A nanobody against a stress-response A/B barrel protein

The nanobody covered a mostly helical surface, bordered by loops, on its target, a stress-response A/B barrel domain-containing protein from an unclassified Parcubacteria group organism. All structures and binding effects here were computed, and none was tested experimentally.

Target sequence: MIIHVALFKWRSEAAPATIEKLINDIRGLKNKIPQIVDIYVGENFSKWAKEYTHAVVVTTRSREDLDAYRAHSDHKPIADLCDSLEADSIGFDFES

Starting nanobody: EVQLVESGGGLVQAGGSLRLSCVASGIIIGEHIMAWYRQPPGNERDWVATILDDLILYADSVKGRFTVSRDNAKNTLYLQMNSLEPEDTATYYCWDYNTFIWGQGTLVTVSS

In silico complex, binder last:
Amino acid sequence: MIIHVALFKWRSEAAPATIEKLINDIRGLKNKIPQIVDIYVGENFSKWAKEYTHAVVVTTRSREDLDAYRAHSDHKPIADLCDSLEADSIGFDFES
Amino acid sequence: EVQLVESGGGLVQAGGSLRLSCVASGIIIGEHIMAWYRQPPGNERDWVATILDDLILYADSVKGRFTVSRDNAKNTLYLQMNSLEPEDTATYYCWDYNTFIWGQGTLVTVSS
């Protein structure tokens, strides 16, 4: 099982409503991209996350399936919007 | 029936300027997240700029040279391109994030 983790710190100019739409769109990829086993998206409630407020966790059966997820036509515009609205992000992939 | 129609492309000398237009129908452009993308010959589409509400974001490669604007009364998105370089040669696409609809594209060729 491949575990893909992304943590986000958003630009101050990004409105909360825009972030909520983005988060819902990411959550909806589960229904569009068959290579996703599970997807979890949420707002941080821990005090140890520094300034990162949101996390995305995607699970796939293989690295090939993770690559297919990243290359998917429904994923790219969402990823581009994340990249444009983030102040910083951390990506962390591992096998479990 | 959402449609996005780009225009304003053409041949321009390096250092020159062009203004692209994207006329929308079937949506209210000011209520959507709109973007410009470009596809250089033989390459994938690259993000250029996004406009949502009062926030406008640019790719590093175009920042300071390109300006996005919109005219809500005409339901039109604009891309003003200044100080054009040969590397800006591409087909430029208007994109509506909310409907996942692309325009047909308009070709920009920048000659040295």

Numbering ran sequentially along each chain, without an antibody scheme. The nanobody's CDR2 loop lay near target Arg11, Glu13, Thr18 and Leu85, CDR3 reached from target Lys21 to Asp74, and the framework met target Asp80. Each design was made from the baseline, the best sequence so far, and its mutations were carried forward only if predicted binding improved.

The first design changed CDR2 leucine 52, which rested against target Thr18, to phenylalanine. The likely effect, as modelled, was much weaker binding. No reliable pose emerged, but the ring may have been too bulky here.

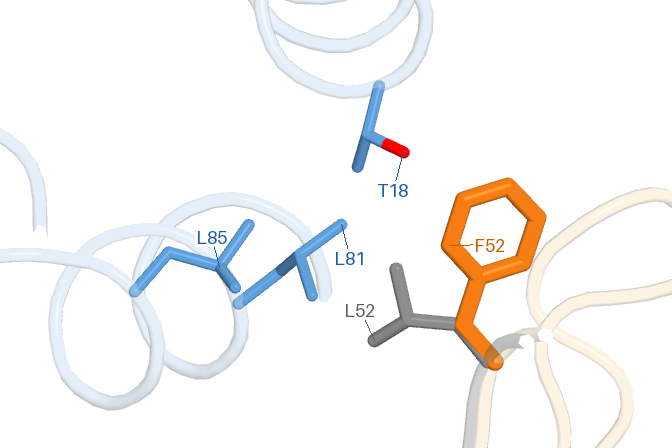
Leucine 52 (gray) to phenylalanine (orange), overlaid on the earlier pose, with target Thr18, Leu81 and Leu85 in blue. Here and below, any dashes link polar atoms that lie close in one sampled model; a bond that most other predictions lack is treated as absent in the text.

Next, CDR2 threonine 50, which grazed target Leu81, became lysine, and CDR3 phenylalanine 100, which lay against target Asp74, became leucine. The substitutions reduced predicted affinity. The complex could not be placed confidently, and neither mutation could be blamed alone.

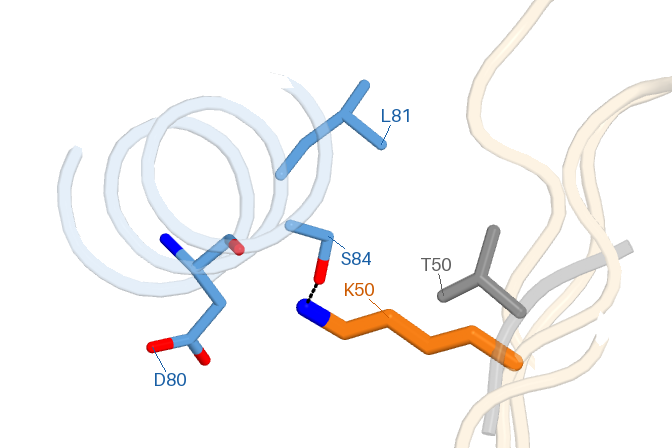
Threonine 50 to lysine, with target Asp80, Leu81 and Ser84.

CDR1 isoleucine 33 to leucine and leucine 52 to alanine replaced residues touching target Leu81 and Thr18, respectively. What the pair produced was far weaker predicted binding. The pose was uncertain, so poorer hydrophobic fit was only a guess.

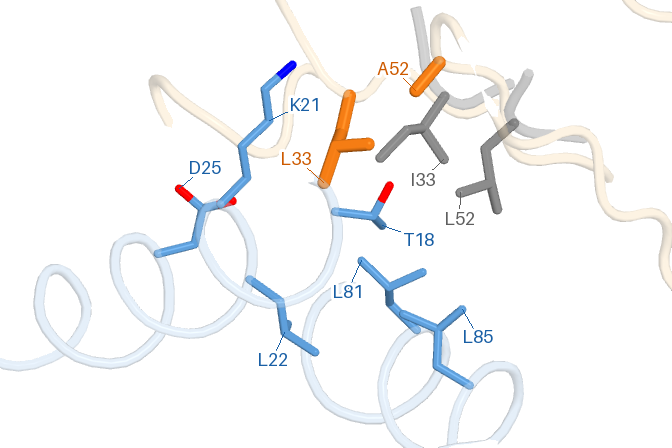
Isoleucine 33 to leucine and leucine 52 to alanine, with target Thr18, Lys21, Leu81 and Leu85.

CDR2 leucine 57, which packed against target Arg11, Ser84 and Leu85, became methionine. Computed binding showed a loss relative to the baseline. No dependable pose resulted, though a more flexible side chain may have cost more to hold in place.

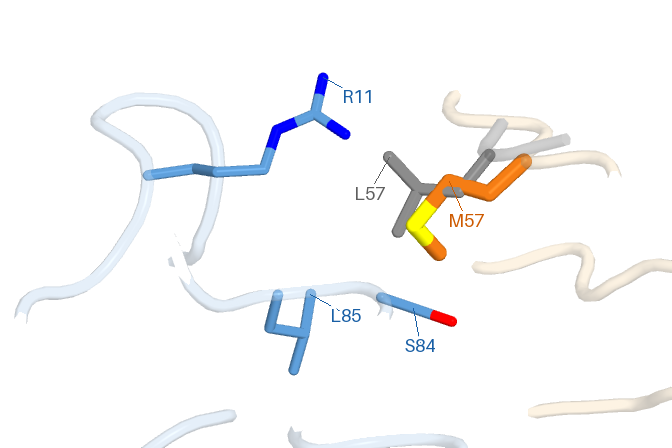
Leucine 57 to methionine, with target Arg11, Ser84 and Leu85.

Phenylalanine 100 to asparagine replaced the ring lying against target Asp74. This weakened binding in the model. The new contacts were unresolved, but a small amide probably could not supply the ring's packing surface.

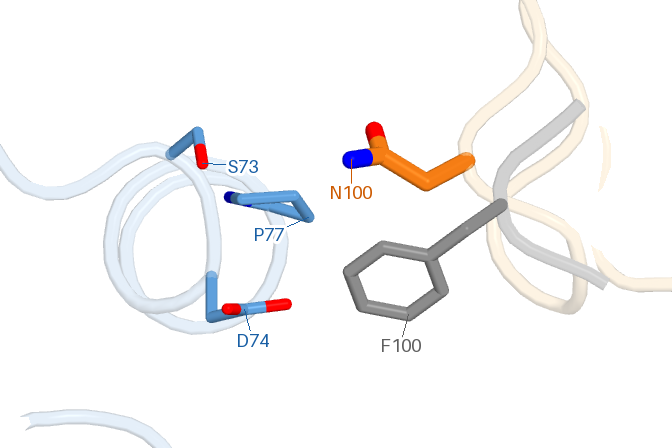
Phenylalanine 100 to asparagine, with target Ser73, Asp74 and Pro77.

Leucine 57, beside target Arg11, Ser84 and Leu85, was then changed to tyrosine. The expected effect was much weaker binding. Without a trustworthy pose, the ring's bulk and its hydroxyl were both possible causes.

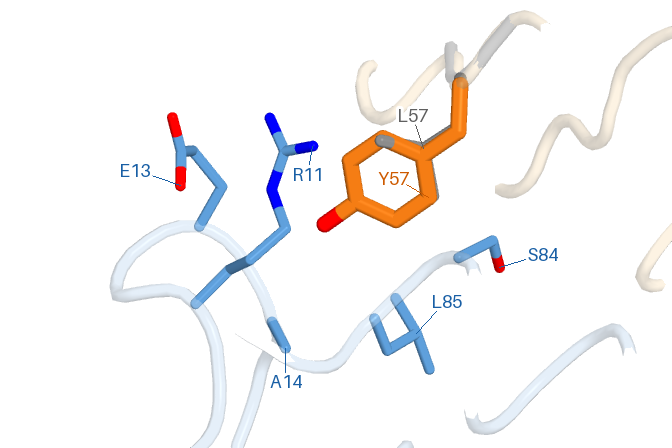
Leucine 57 to tyrosine, overlaid on the earlier pose, with target Arg11, Glu13, Ser84 and Leu85.

CDR2 aspartate 54, which had no lasting contact with the target, became glycine. The substitution enhanced predicted affinity and entered the baseline. Glycine made no steady contact either, but binder Tyr37 gained packing against target Pro77. Binder Tyr97 traded its packing on target Lys21 and its hold on Asp25 for backbone-mediated hydrogen bonds with Lys21 and Pro77. The benefit was presumably indirect, through loop flexibility or removal of a charge.

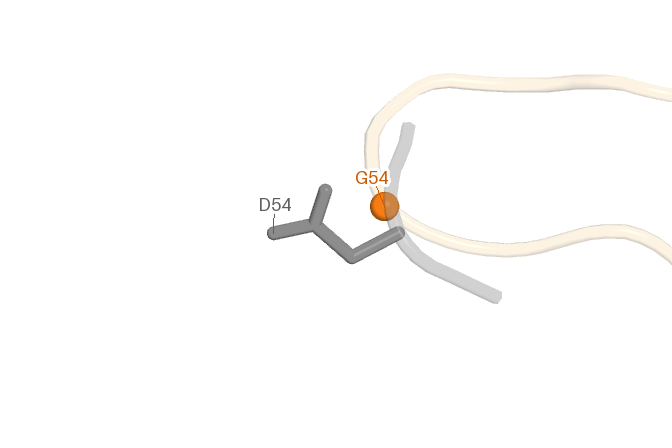
Aspartate 54 to glycine, with no target residue near enough to draw.

With Gly54 in place, leucine 57, now touching target Ser84 and Leu85, was again changed to tyrosine. This produced far weaker modelled binding. The pose was again unreliable, suggesting that the glycine had not helped the loop accommodate tyrosine.

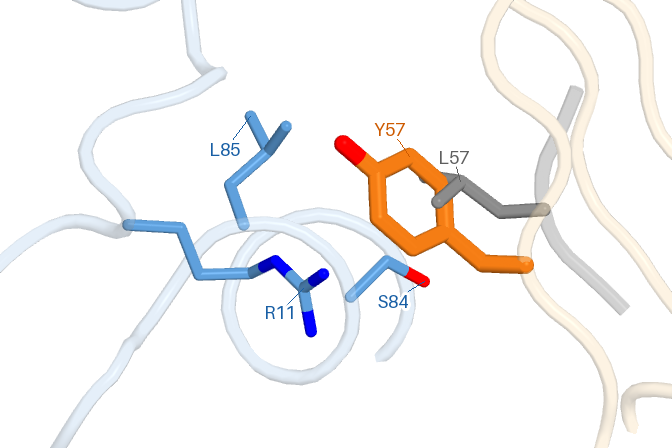
Leucine 57 to tyrosine, with target Arg11, Ser84 and Leu85.

Isoleucine 33, by now against target Lys21, became threonine, while CDR3 asparagine 98, which brushed the same lysine, became aspartate. Predicted binding fell below the baseline. Asp98 formed a salt bridge with that lysine, but Thr33 had no steady contact and binder Tyr97 lost its backbone hydrogen bond there. The charge pair apparently did not repay those losses.

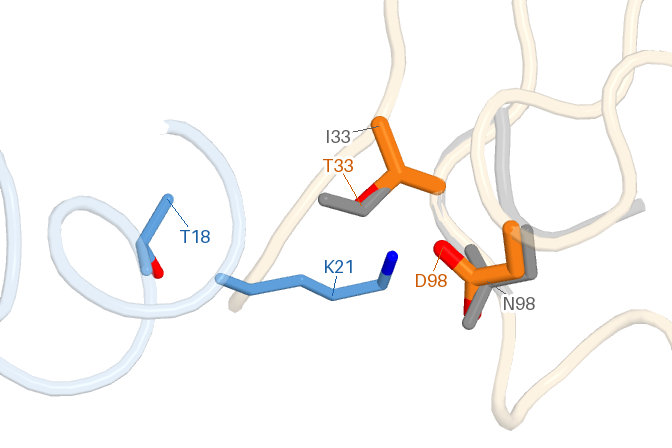
Isoleucine 33 to threonine and asparagine 98 to aspartate, with target Thr18 and Lys21.

Leucine 52, against target Thr18, became valine, and leucine 57, against target Ser84 and Leu85, became phenylalanine. Together they strengthened predicted binding, and both were kept. Val52 only skimmed target Thr18 and Leu85, while Phe57 covered Arg11, Ser84 and Leu85. Binder Asp53 and Tyr97 gained hydrogen bonds to target Thr18 and Asp25, respectively, though some contacts elsewhere lapsed. The smaller valine may have let the loop settle around the ring, but neither mutation was tested alone.

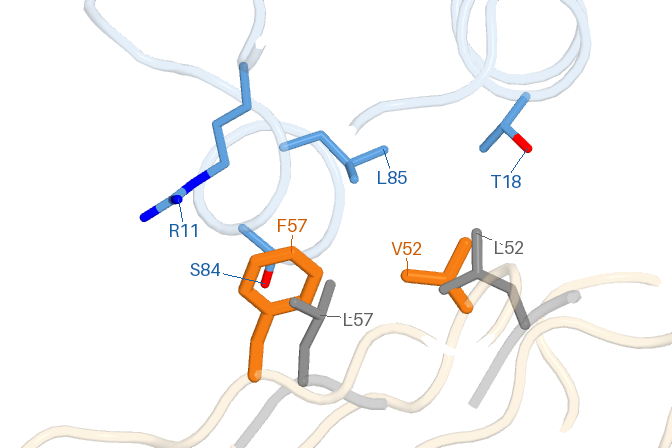
Leucine 52 to valine and leucine 57 to phenylalanine, with target Arg11, Thr18, Ser84 and Leu85.

Valine 52, lightly touching target Thr18 and Leu85, became tyrosine, and phenylalanine 100, against target Asp74 and Ile78, became lysine. The substitutions sharply reduced computed affinity. Tyr52 packed against target Thr18 and Leu85, and Lys100 formed a salt bridge with target Asp25, but binder Asp53 lost its hydrogen bond. Crowding in CDR2 and the missing CDR3 ring could both have contributed.

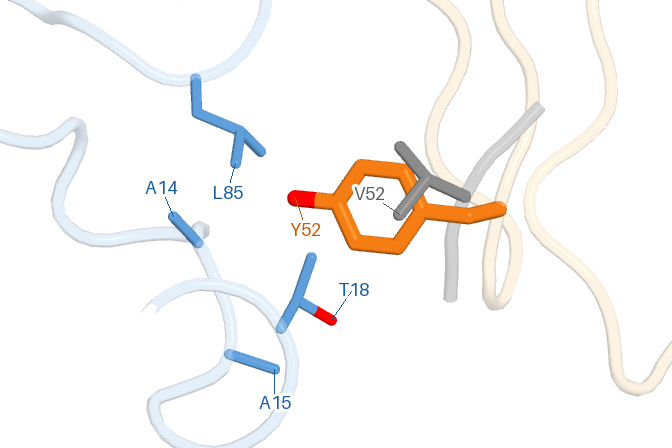
Valine 52 to tyrosine, with target Ala14, Ala15, Thr18 and Leu85.

CDR2 leucine 55, which leaned on target Glu13, became alanine. What this produced was much weaker predicted binding. Alanine scarcely reached the glutamate, although binder Val52 gained packing on target Thr18. Leucine's length probably mattered for covering the glutamate's nonpolar carbons.

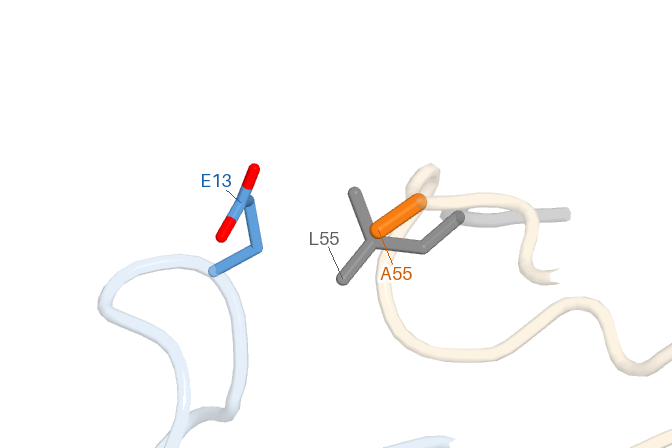
Leucine 55 to alanine, with target Glu13.

Leucine 55 to proline altered the same contact with target Glu13. Modelled binding showed a large loss against the baseline. Proline hardly met the glutamate, and binder Asp53 lost its hydrogen bond to target Thr18. Short reach was again a plausible cause, perhaps compounded by a constrained backbone.

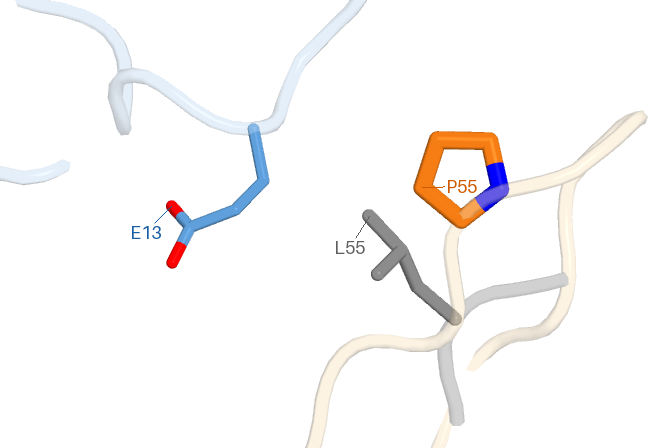
Leucine 55 to proline, with target Glu13.

Isoleucine 33, which in this baseline touched target Leu81, became glutamine. The mutation weakened predicted binding. Glutamine only grazed target Thr18, and binder Tyr97 lost its packing on target Lys21. New contacts elsewhere with target Pro77 seemingly could not replace the hydrophobic pairing with Leu81.

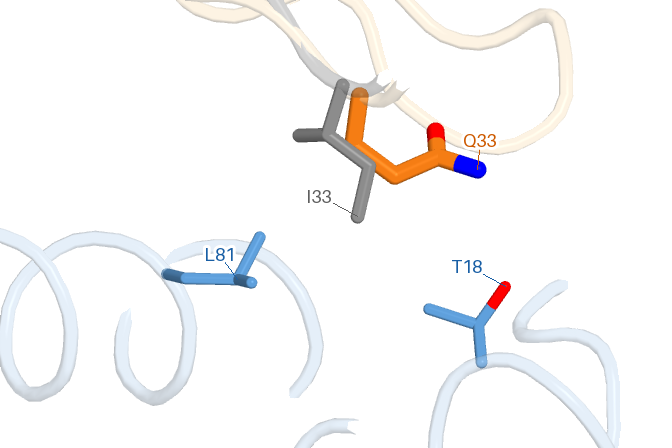
Isoleucine 33 to glutamine, with target Thr18 and Leu81.

Threonine 50, just touching target Leu81 and Ser84, became leucine, and phenylalanine 100, on target Asp74 and Ile78, became arginine. The expected effect was weaker binding. Leu50 packed against target Asp80 and Leu81. Arg100 formed a salt bridge with target Asp25 but sat near Lys21 and Lys32, so repulsion may have contributed, although the mutations were not separated.

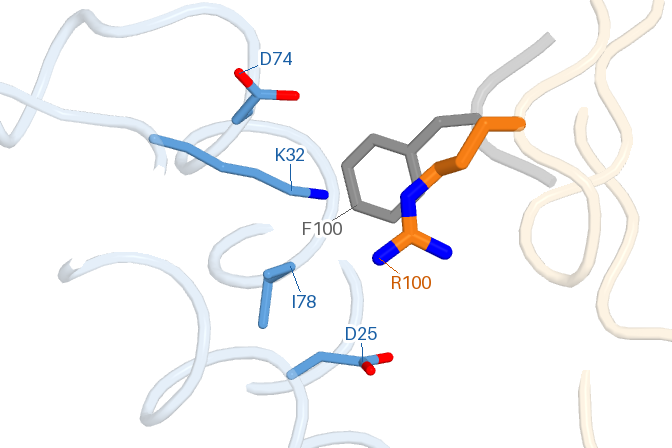
Phenylalanine 100 to arginine, with target Asp25, Lys32, Asp74 and Ile78.

Phenylalanine 57 to tyrosine added a hydroxyl to the ring covering target Arg11, Ser84 and Leu85. The substitution reduced predicted affinity. Tyrosine touched the same residues, so the contacts did not explain the loss.

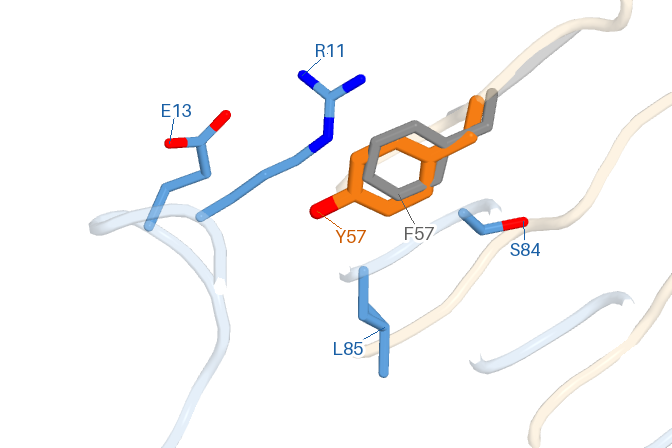
Phenylalanine 57 to tyrosine, with target Arg11, Glu13, Ser84 and Leu85.

CDR3 tyrosine 97, which lay among target Lys21, Asp25, Ile78 and Leu81 and hydrogen-bonded to Asp25, became methionine. This produced far weaker computed binding, with no credible pose. Methionine lacked both the ring and the hydroxyl that had probably anchored the loop.

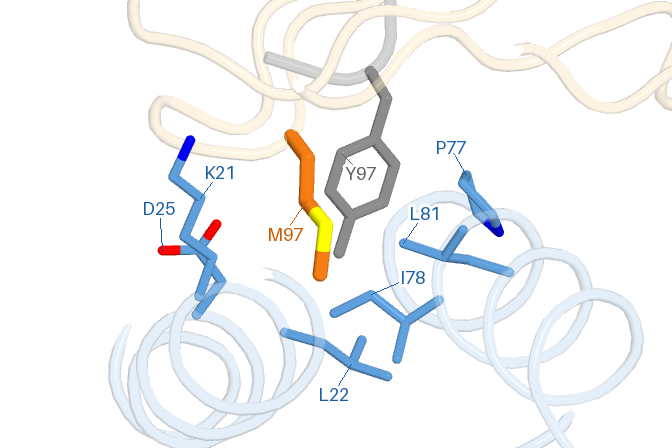
Tyrosine 97 to methionine, with target Lys21, Asp25, Ile78 and Leu81.

CDR2 aspartate 53, hydrogen-bonded to target Thr18, became lysine. Predicted binding dropped far below the baseline. The pose was uncertain, but a long, positive side chain was unlikely to replace a short hydrogen-bond acceptor.

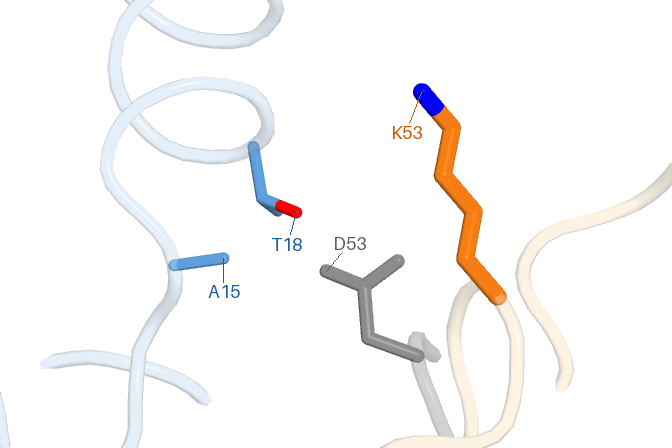
Aspartate 53 to lysine, with target Ala15 and Thr18.

Phenylalanine 100, resting on target Asp74 and Ile78, became tryptophan. The mutation strengthened modelled binding and was kept. Tryptophan preserved that packing and added a hydrogen bond to target Asp74, while binder Tyr37 gained contact with target Lys76. The indole probably suited this spot by offering a broad ring together with a donor for the aspartate.

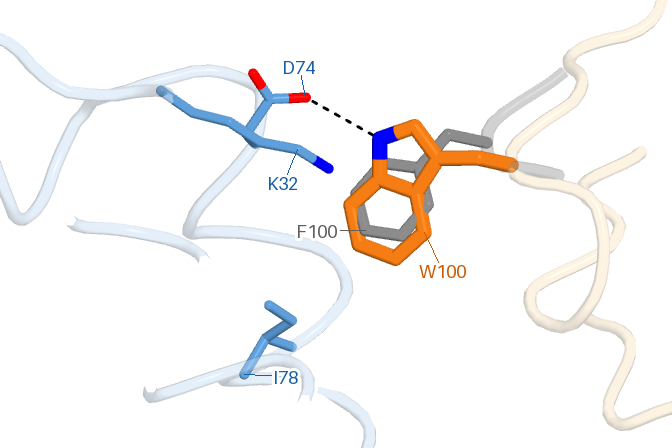
Phenylalanine 100 to tryptophan, with target Lys32, Asp74 and Ile78.

The best design combined aspartate 54 to glycine, leucine 52 to valine, leucine 57 to phenylalanine and phenylalanine 100 to tryptophan. Its interface was modelled with confidence, and its predicted binding was far better than at the start.

Final nanobody: EVQLVESGGGLVQAGGSLRLSCVASGIIIGEHIMAWYRQPPGNERDWVATIVDGLIFYADSVKGRFTVSRDNAKNTLYLQMNSLEPEDTATYYCWDYNTWIWGQGTLVTVSS

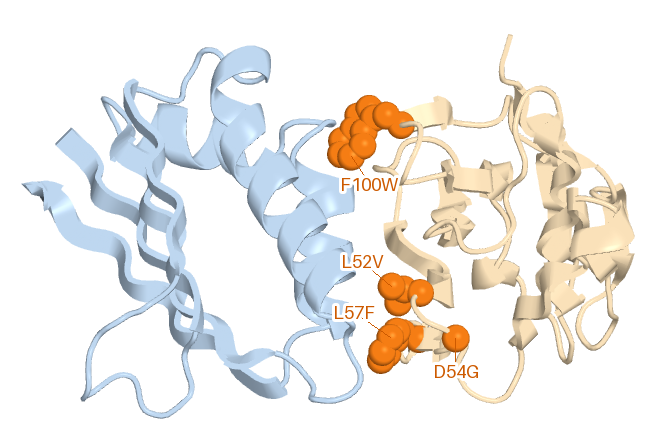
The final complex, with the target pale blue, the binder pale orange and the mutated side chains as orange spheres.

Overall, the predictions favored aromatic binder residues across this surface: Tyr97 between target Asp25 and Leu81, Trp100 on target Asp74 and Ile78, and Phe57, paired with a compact Val52, against target Arg11 and Ser84. They also favored hydrophobic Ile33 on target Leu81, Leu55 reaching target Glu13, Asp53 hydrogen-bonding to target Thr18, and glycine at the noncontacting position 54. Binder Tyr37 and Trp47 met target Asp80, and binder Trp95 met target Pro77, but these were never varied.

In the binder, the predictions disfavored large rings at 52, lysine at 53, short side chains at 55, tyrosine or methionine at 57, polar residues at 33, and loss of the ring at 97 or 100, though some of that evidence came from paired mutations. Designs that gained a salt bridge while giving up established packing were all predicted to bind less well.